The target is the ribosomal silencing factor RsfS from Bacillota.

Target sequence: MTSLELAKEAVQILDKKKGMDLKLIGIRDISVLADYFVIATGTSSTHVKALADEVEFQLKERHSIATEHTEGYRSNSWILLDYGNVIVHVFTEESRAFYDLDRLWQDGETVDITEILKANEE

Starting nanobody, numbered sequentially along the chain: QLQLVETGGGLVKPGGSLRLSCVVSGFTSELPLNAWVRQAPGKELEWVSDILLNGLLIYYADSVKGRFTISTDNAKNTLYLQMSSLKPEDTAVYYCARKETEGDEPKAYWGQGTQVTVSS

This is the structural model for those sequences.
Amino acid sequence: MTSLELAKEAVQILDKKKGMDLKLIGIRDISVLADYFVIATGTSSTHVKALADEVEFQLKERHSIATEHTEGYRSNSWILLDYGNVIVHVFTEESRAFYDLDRLWQDGETVDITEILKANEE
Amino acid sequence: QLQLVETGGGLVKPGGSLRLSCVVSGFTSELPLNAWVRQAPGKELEWVSDILLNGLLIYYADSVKGRFTISTDNAKNTLYLQMSSLKPEDTAVYYCARKETEGDEPKAYWGQGTQVTVSS
Repeated sequence: MTSLELAKEAVQILDKKKGMDLKLIGIRDISVLADYFVIATGTSSTHVKALADEVEFQLKERHSIATEHTEGYRSNSWILLDYGNVIVHVFTEESRAFYDLDRLWQDGETVDITEILKANEE
Repeated sequence: QLQLVETGGGLVKPGGSLRLSCVVSGFTSELPLNAWVRQAPGKELEWVSDILLNGLLIYYADSVKGRFTISTDNAKNTLYLQMSSLKPEDTAVYYCARKETEGDEPKAYWGQGTQVTVSS
């Protein structure tokens, strides 16, 4: 499965689990280490953990794909799931504001996820 | 205790180069975001550069793009800022900064600063 297909599937999983402020950003032109960031916000540390756990569970069940590296499960305020070319970030709203990472990916390519969000509504 | 110590500042002529170092010691978190921030005399703080996860993503302020390079050495717990083509406008106190989560709470840590002076 391509990096883009994996990233879109992570967005679908996060949206289905009620993740907020979802973004999919192409970073191939601004990083040599990865192709995509998937970004979501949870309403609490418990929700952030639930979102990250669901991504790991579903990608493992559907495709036998496991993370290469994870960070942030001690606090659940910012969890990072490293799938190699795709990096998934799940924040609380407070952590997303505190780390203020938008300037790091401001030159990345925002990928349209409208169809994924519409499919999950029904 | 987490501590950040900057070195490498000094007086340099316009067009010159300096390399700043920031050694991080003490307890460290799972998700470091490291930065160089400067304050020129009478000016507000300016975020010069950020580095995420040892180079996964890097930010540079427009005023330093192409002249400054941020990097890390995890084996030495050291953050670097390579500065070249220095201008009088780069004169400032330079701080290294680190954002991380300690316990349940995000915290920012700052070094004491190192003076860079660019003058004929």

All structures and binding outcomes described here were computed rather than measured.

## Step 1: T101D and K107V

Together, the CDR3 substitutions T101D and K107V gave a large predicted loss, so the start remained the working design. Thr101 had hydrogen-bonded to target Ser77 and Tyr99, while Lys107 only grazed target Phe98. The variant could not be placed reliably on RsfS, leaving the cause unclear.

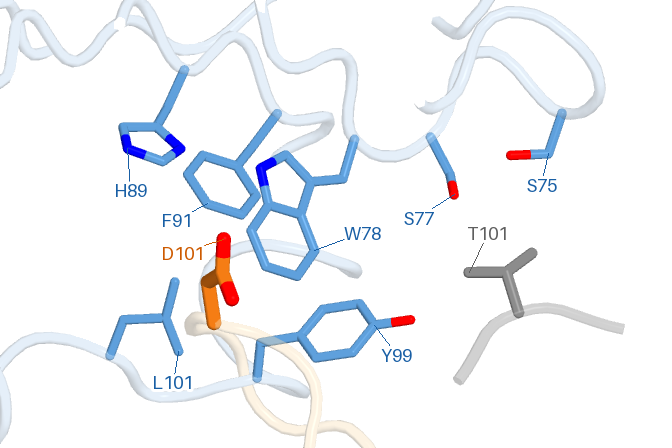
T101D overlaid on the earlier pose near target Ser75, Ser77 and Tyr99, with the old side chain gray, the new one orange and target residues blue. Throughout, dashed lines are the polar contacts of just the one model drawn; the text counts only contacts that most of the models share.

## Step 2: P32Y and D104G

P32Y in CDR1 and D104G in CDR3 greatly improved predicted binding, and both were kept. Neither original residue had made steady contact, and Tyr32 and Gly104 merely brushed target Trp78 and Ser75, respectively. Binder Glu30 even lost contacts with target Gly72 and Arg74. The contacts did not explain the gain; altered loop flexibility may have contributed.

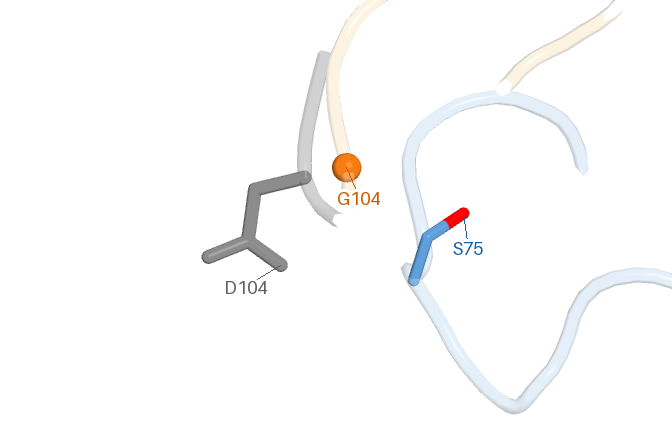
D104G beside target Ser75.

## Step 3: L31Y and Y59S

The calculation strongly disfavored L31Y in CDR1 with Y59S in CDR2. Leu31 had rested against target Glu71, Trp78 and Leu80, whereas tyrosine found no lasting contact. Ser59 still reached target Leu104 but lost the ring's packing against target Arg103. Either loss could have mattered.

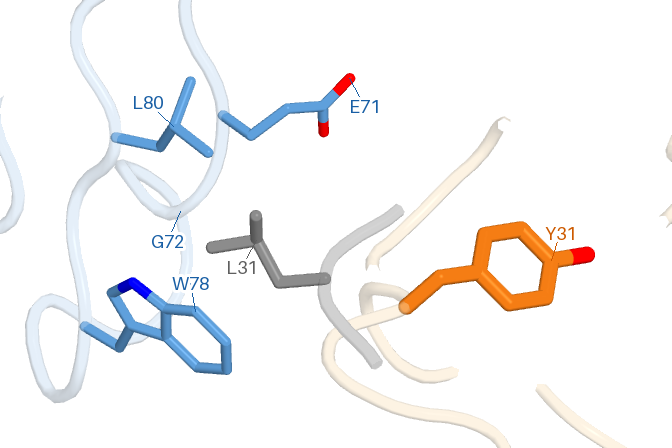
L31Y with target Glu71, Trp78 and Leu80.

## Step 4: L31I and E105K

Predicted binding was reduced by L31I with the CDR3 substitution E105K. Ile31 kept leucine's partners, and Lys105 removed a likely repulsion from target Glu94 without forming a steady contact itself. Nothing there accounted for the loss, though a β-branched side chain may fit position 31 less well.

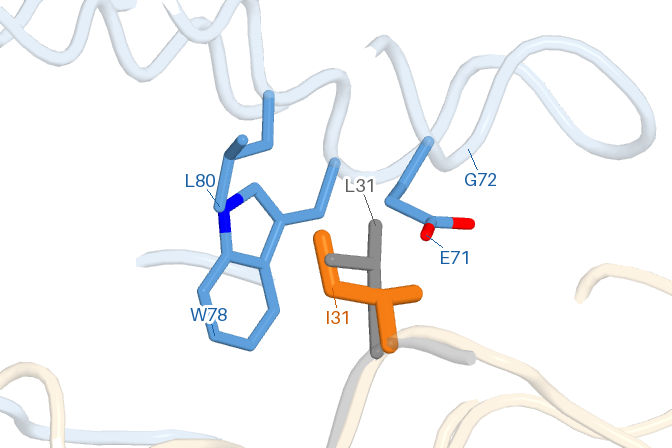
L31I against target Glu71, Trp78 and Leu80.

## Step 5: P106L and A108L

P106L and A108L, both in CDR3, were predicted to stabilize the complex and entered the working design. Pro106 had packed only against target Phe98; leucine also covered Glu94 and Ser95 on that helical surface. Leu108 settled against Phe98, which alanine had scarcely reached. The longer nonpolar side chains probably buried more of this patch.

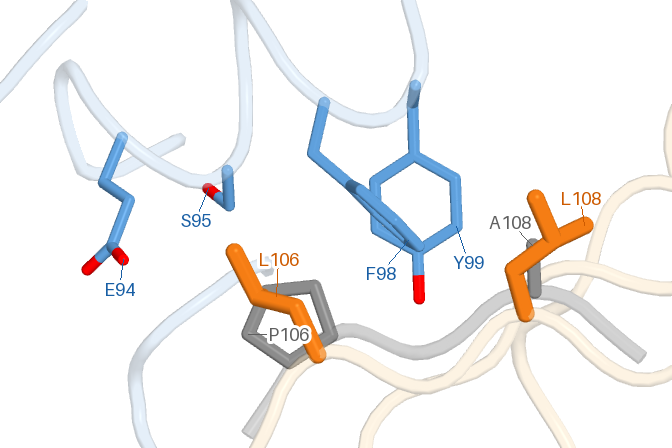
P106L and A108L along target Glu94, Ser95, Phe98 and Tyr99.

## Step 6: D50A and L106Y

D50A in CDR2, paired with L106Y, was expected to hurt binding badly. Alanine gave up the salt bridge from Asp50 to target Arg103. Tyr106 retained leucine's partners and added a hydrogen bond to the backbone of target Ser95. The missing charge pair was a natural suspect, but the bulkier ring may also have carried a cost.

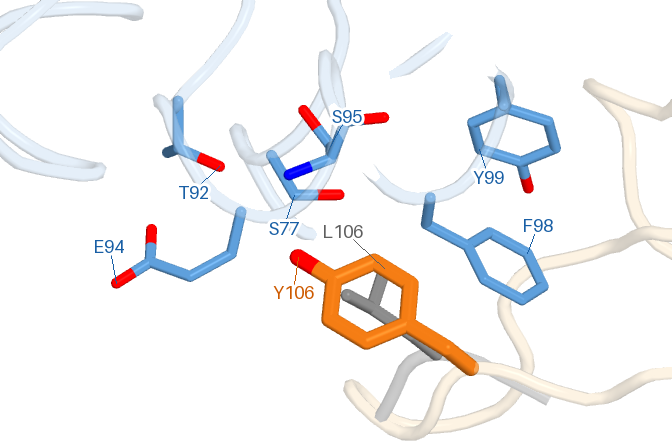
L106Y near target Glu94, Ser95 and Phe98.

## Step 7: L31S and K99M

A large predicted loss followed L31S with the CDR3 substitution K99M. Lys99 had lain against target Phe98 and Tyr99 and hydrogen-bonded to the Phe98 backbone. Methionine lacks that donor group, and serine offers little to the hydrophobic patch Leu31 had covered. With no trustworthy model of the new complex, these remained chemical guesses.

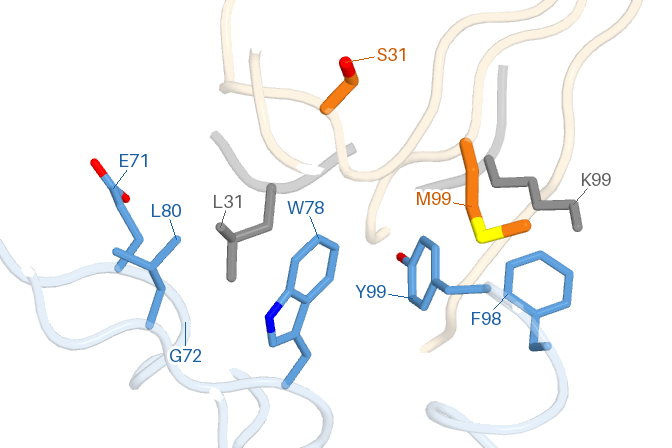
K99M and L31S overlaid on the earlier pose, with target Trp78, Leu80, Phe98 and Tyr99.

## Step 8: Y59W and K99T

Combining Y59W and K99T was predicted to destabilize the complex severely. Trp59 still met target Arg103 and Leu104, and Thr99 still met target Phe98 and Tyr99, but the hydrogen bond to the Phe98 backbone disappeared. Threonine was probably too short to supply it, although the larger tryptophan could share the blame.

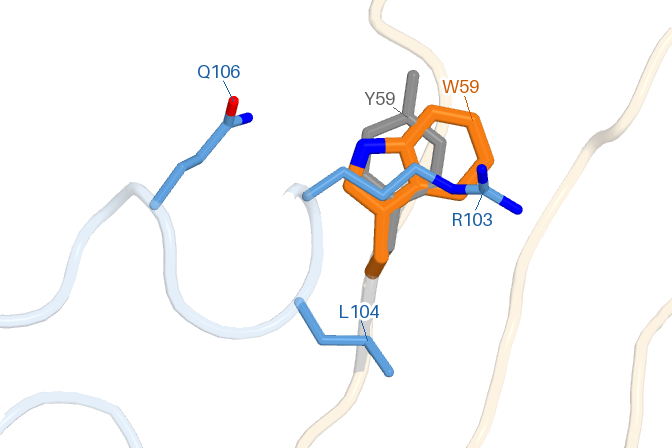
Y59W beside target Arg103, Leu104 and Gln106.

## Step 9: L31I and L106F

L31I with L106F was disfavored by the calculation. Ile31 held target Glu71 and Trp78 but lost Leu80, while Phe106 reached only the residues leucine had already covered. Poorer packing at position 31 was plausible, though inseparable from any effect of the ring.

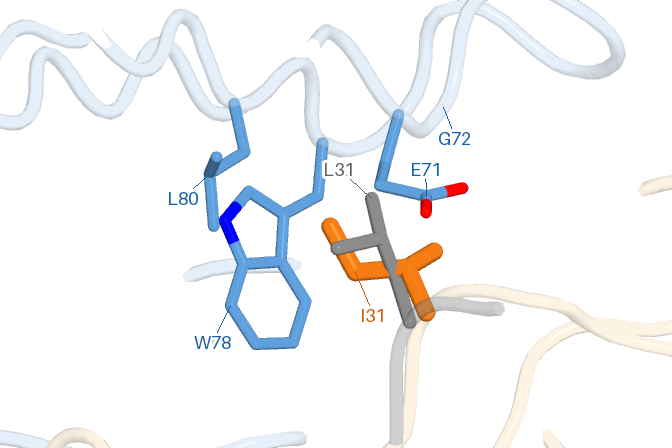
L31I among target Glu71, Gly72, Trp78 and Leu80.

## Step 10: L57W and K107E

With L57W in CDR2 and K107E, predicted binding fell sharply. Leu57 had nestled among target Ile30, Phe37, Leu104 and Trp105. Tryptophan added target Ile27 and a hydrogen bond to the Leu104 backbone, while Glu107, like lysine, only skimmed target Phe98. However, binder Leu33, Leu52 and Tyr59 lost their packing against target Leu101, Phe37 and Arg103, respectively, suggesting that the indole displaced its neighbors.

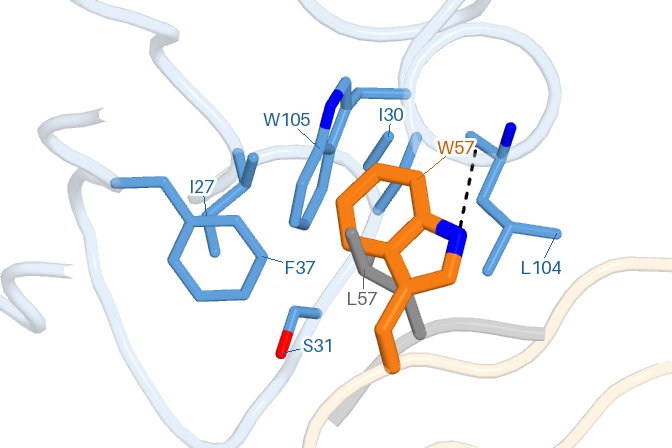
L57W among target Ile27, Ile30, Phe37, Leu104 and Trp105.

## Step 11: E100M and L106W

The CDR3 pair E100M and L106W produced a large predicted loss. Binder residue 100 stayed at the fringe of target Phe98 and Tyr99. Trp106 extended its packing to target Ser77, but binder Lys99 now lay near the similarly charged target Arg103. Crowding or repulsion may have outweighed the added surface.

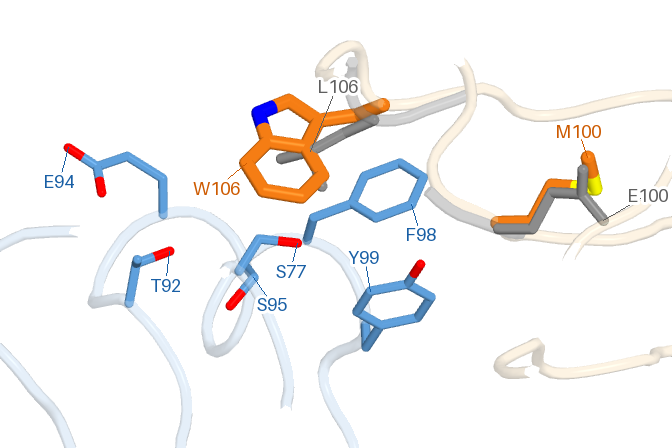
L106W and E100M near target Ser77, Glu94, Phe98 and Tyr99.

## Step 12: Y32N and L57K

Y32N and L57K together were strongly disfavored by the calculation, and no dependable binding pose emerged. Tyr32 had hardly touched the target, whereas Leu57 had occupied a hydrophobic cluster. The cost of burying lysine's charge there seemed the likelier cause, though Asn32 could also have altered CDR1.

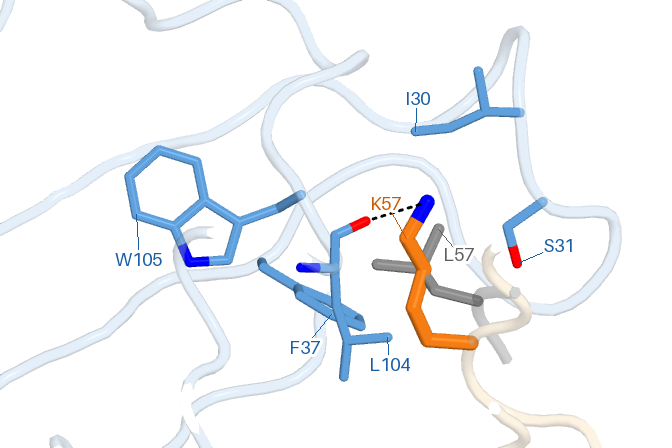
L57K with target Ile30, Phe37, Leu104 and Trp105.

## Step 13: L31I and L33F

In CDR1, L31I plus L33F was expected to hurt considerably. Binder Leu33 had packed against target Leu101, and phenylalanine reached target Tyr99 and Leu104 as well. Meanwhile, Ile31 traded target Leu80 for Gly72, and binder Leu52 lost target Phe37. The new packing apparently did not compensate for these shifts.

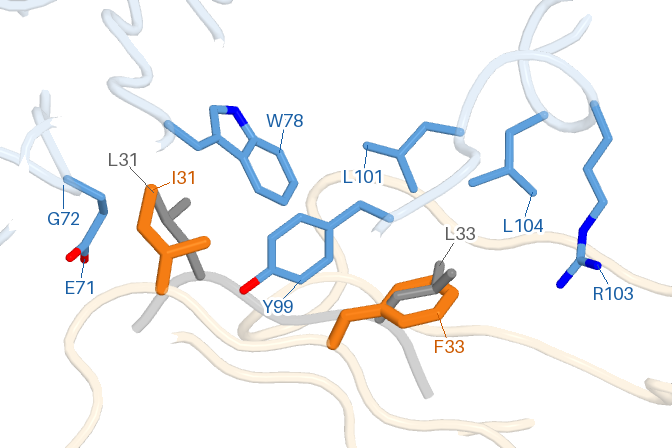
L31I and L33F with target Gly72, Trp78, Tyr99, Leu101 and Leu104.

## Step 14: D50Y and T101L

D50Y with T101L greatly reduced predicted binding. Tyr50 leaned on target Leu104 but sacrificed the salt bridge to Arg103. The new leucine touched target Ser75 and Ser77 and kept its backbone hydrogen bond to Tyr99, but could not replace threonine's side-chain bond. Both substitutions exchanged polar interactions for packing, probably a poor trade here.

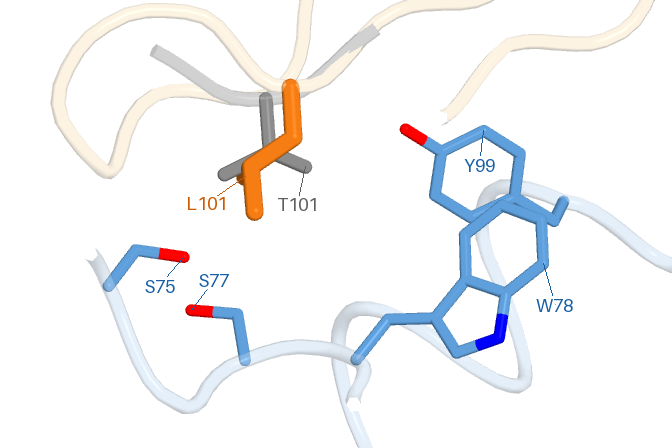
T101L near target Ser75, Ser77 and Tyr99.

## Step 15: E100A and T101D

E100A with T101D gave a predicted gain and was carried forward. Ala100 remained peripheral. Asp101 kept the backbone hydrogen bond to target Tyr99, while its side chain bonded instead to target Ser75 and Ser77, whose hydroxyls suit a carboxylate. Binder Leu106 gained target Tyr99 as binder Leu108 slipped off target Phe98.

The serine bonds may explain the gain, but T101D had also been part of the loss in step 1. The accompanying substitution or the intervening changes presumably made the difference.

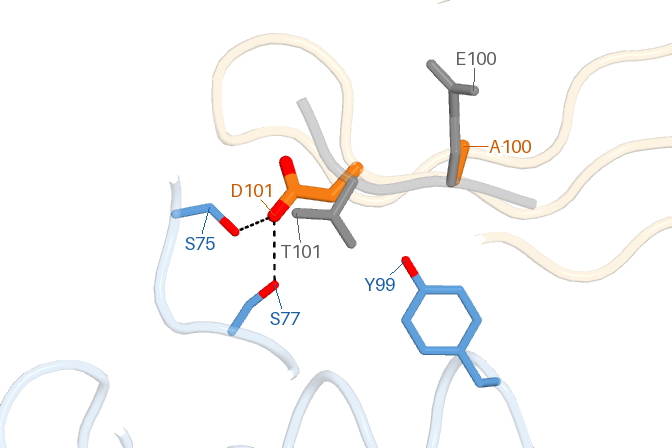
T101D and E100A with target Ser75, Ser77 and Tyr99.

## Step 16: L31H and L53N

L31H and the CDR2 substitution L53N were predicted to destabilize the complex substantially. His31 preserved leucine's partners and hydrogen-bonded to the backbone of target Trp78, while residue 53 stayed marginal. The contacts offered no clear explanation. Polar groups near target Leu80 may have been costly, as may the renewed approach of binder Lys99 to target Arg103.

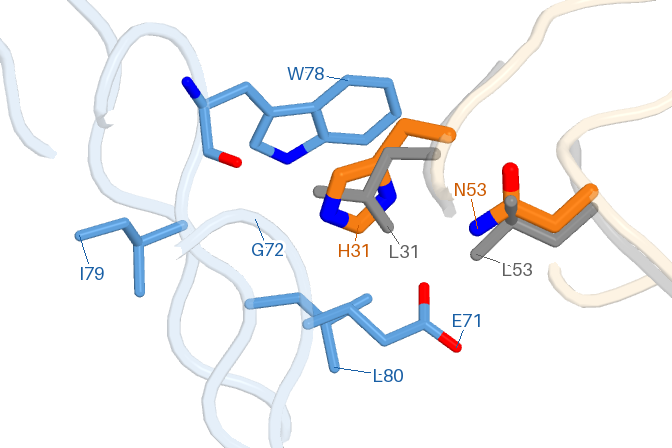
L31H and L53N around target Glu71, Trp78 and Leu80.

## Step 17: L31V and L106S

L31V and L106S brought a large predicted loss. Val31 fell short of target Leu80, and Ser106 retained only target Phe98, giving up Glu94, Ser95 and Tyr99. Binder Leu33, Leu56 and Leu57 also shed contacts, suggesting that the smaller side chains loosened the wider interface.

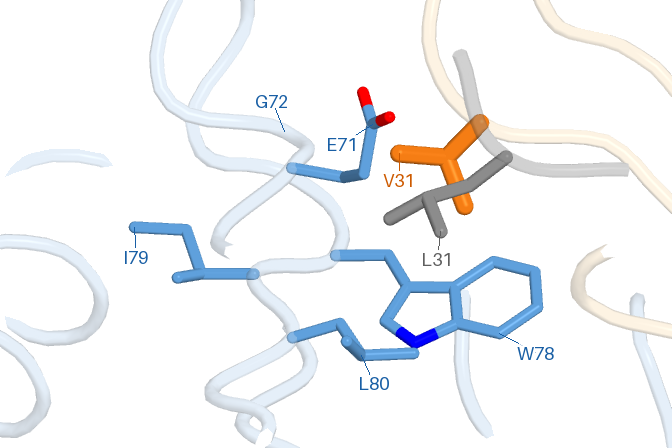
L31V beside target Glu71, Trp78 and Leu80.

## The resulting design

The best design came from step 15 and carried P32Y, E100A, T101D, D104G, P106L and A108L. Its predicted binding was greatly improved over the start, and its interface was modelled with confidence.

Final sequence: QLQLVETGGGLVKPGGSLRLSCVVSGFTSELYLNAWVRQAPGKELEWVSDILLNGLLIYYADSVKGRFTISTDNAKNTLYLQMSSLKPEDTAVYYCARKADEGGELKLYWGQGTQVTVSS

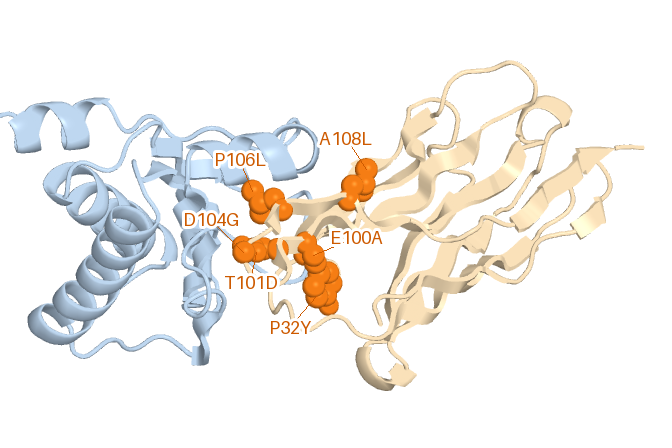
The whole final complex, with RsfS pale blue, the nanobody pale orange and the substituted side chains as orange spheres.

## What RsfS wants from a binder

Because substitutions came in pairs, preferences at single positions are inferences. The predictions favored leucine at three packing sites: binder position 31 against target Trp78 and Leu80, position 57 among target Ile30, Phe37, Leu104 and Trp105, and position 106 over target Glu94, Ser95, Phe98 and Tyr99. Binder Leu33, Leu52, Leu56 and Tyr59 supplied the surrounding packing.

The favored polar residues each had a specific partner: binder Asp50 with target Arg103, binder Lys99 with the target Phe98 backbone, and, alongside Ala100, binder Asp101 with target Ser75 and Ser77. Binder Tyr32 and Gly104 were favored together despite little direct contact.

The predictions argued against aromatic, shorter or polar replacements for the key leucines, β-branching at position 31, and removal of Asp50 or Lys99. Bulkier residues often touched more of RsfS, yet the designs with larger rings at those packing sites all had weaker predicted binding.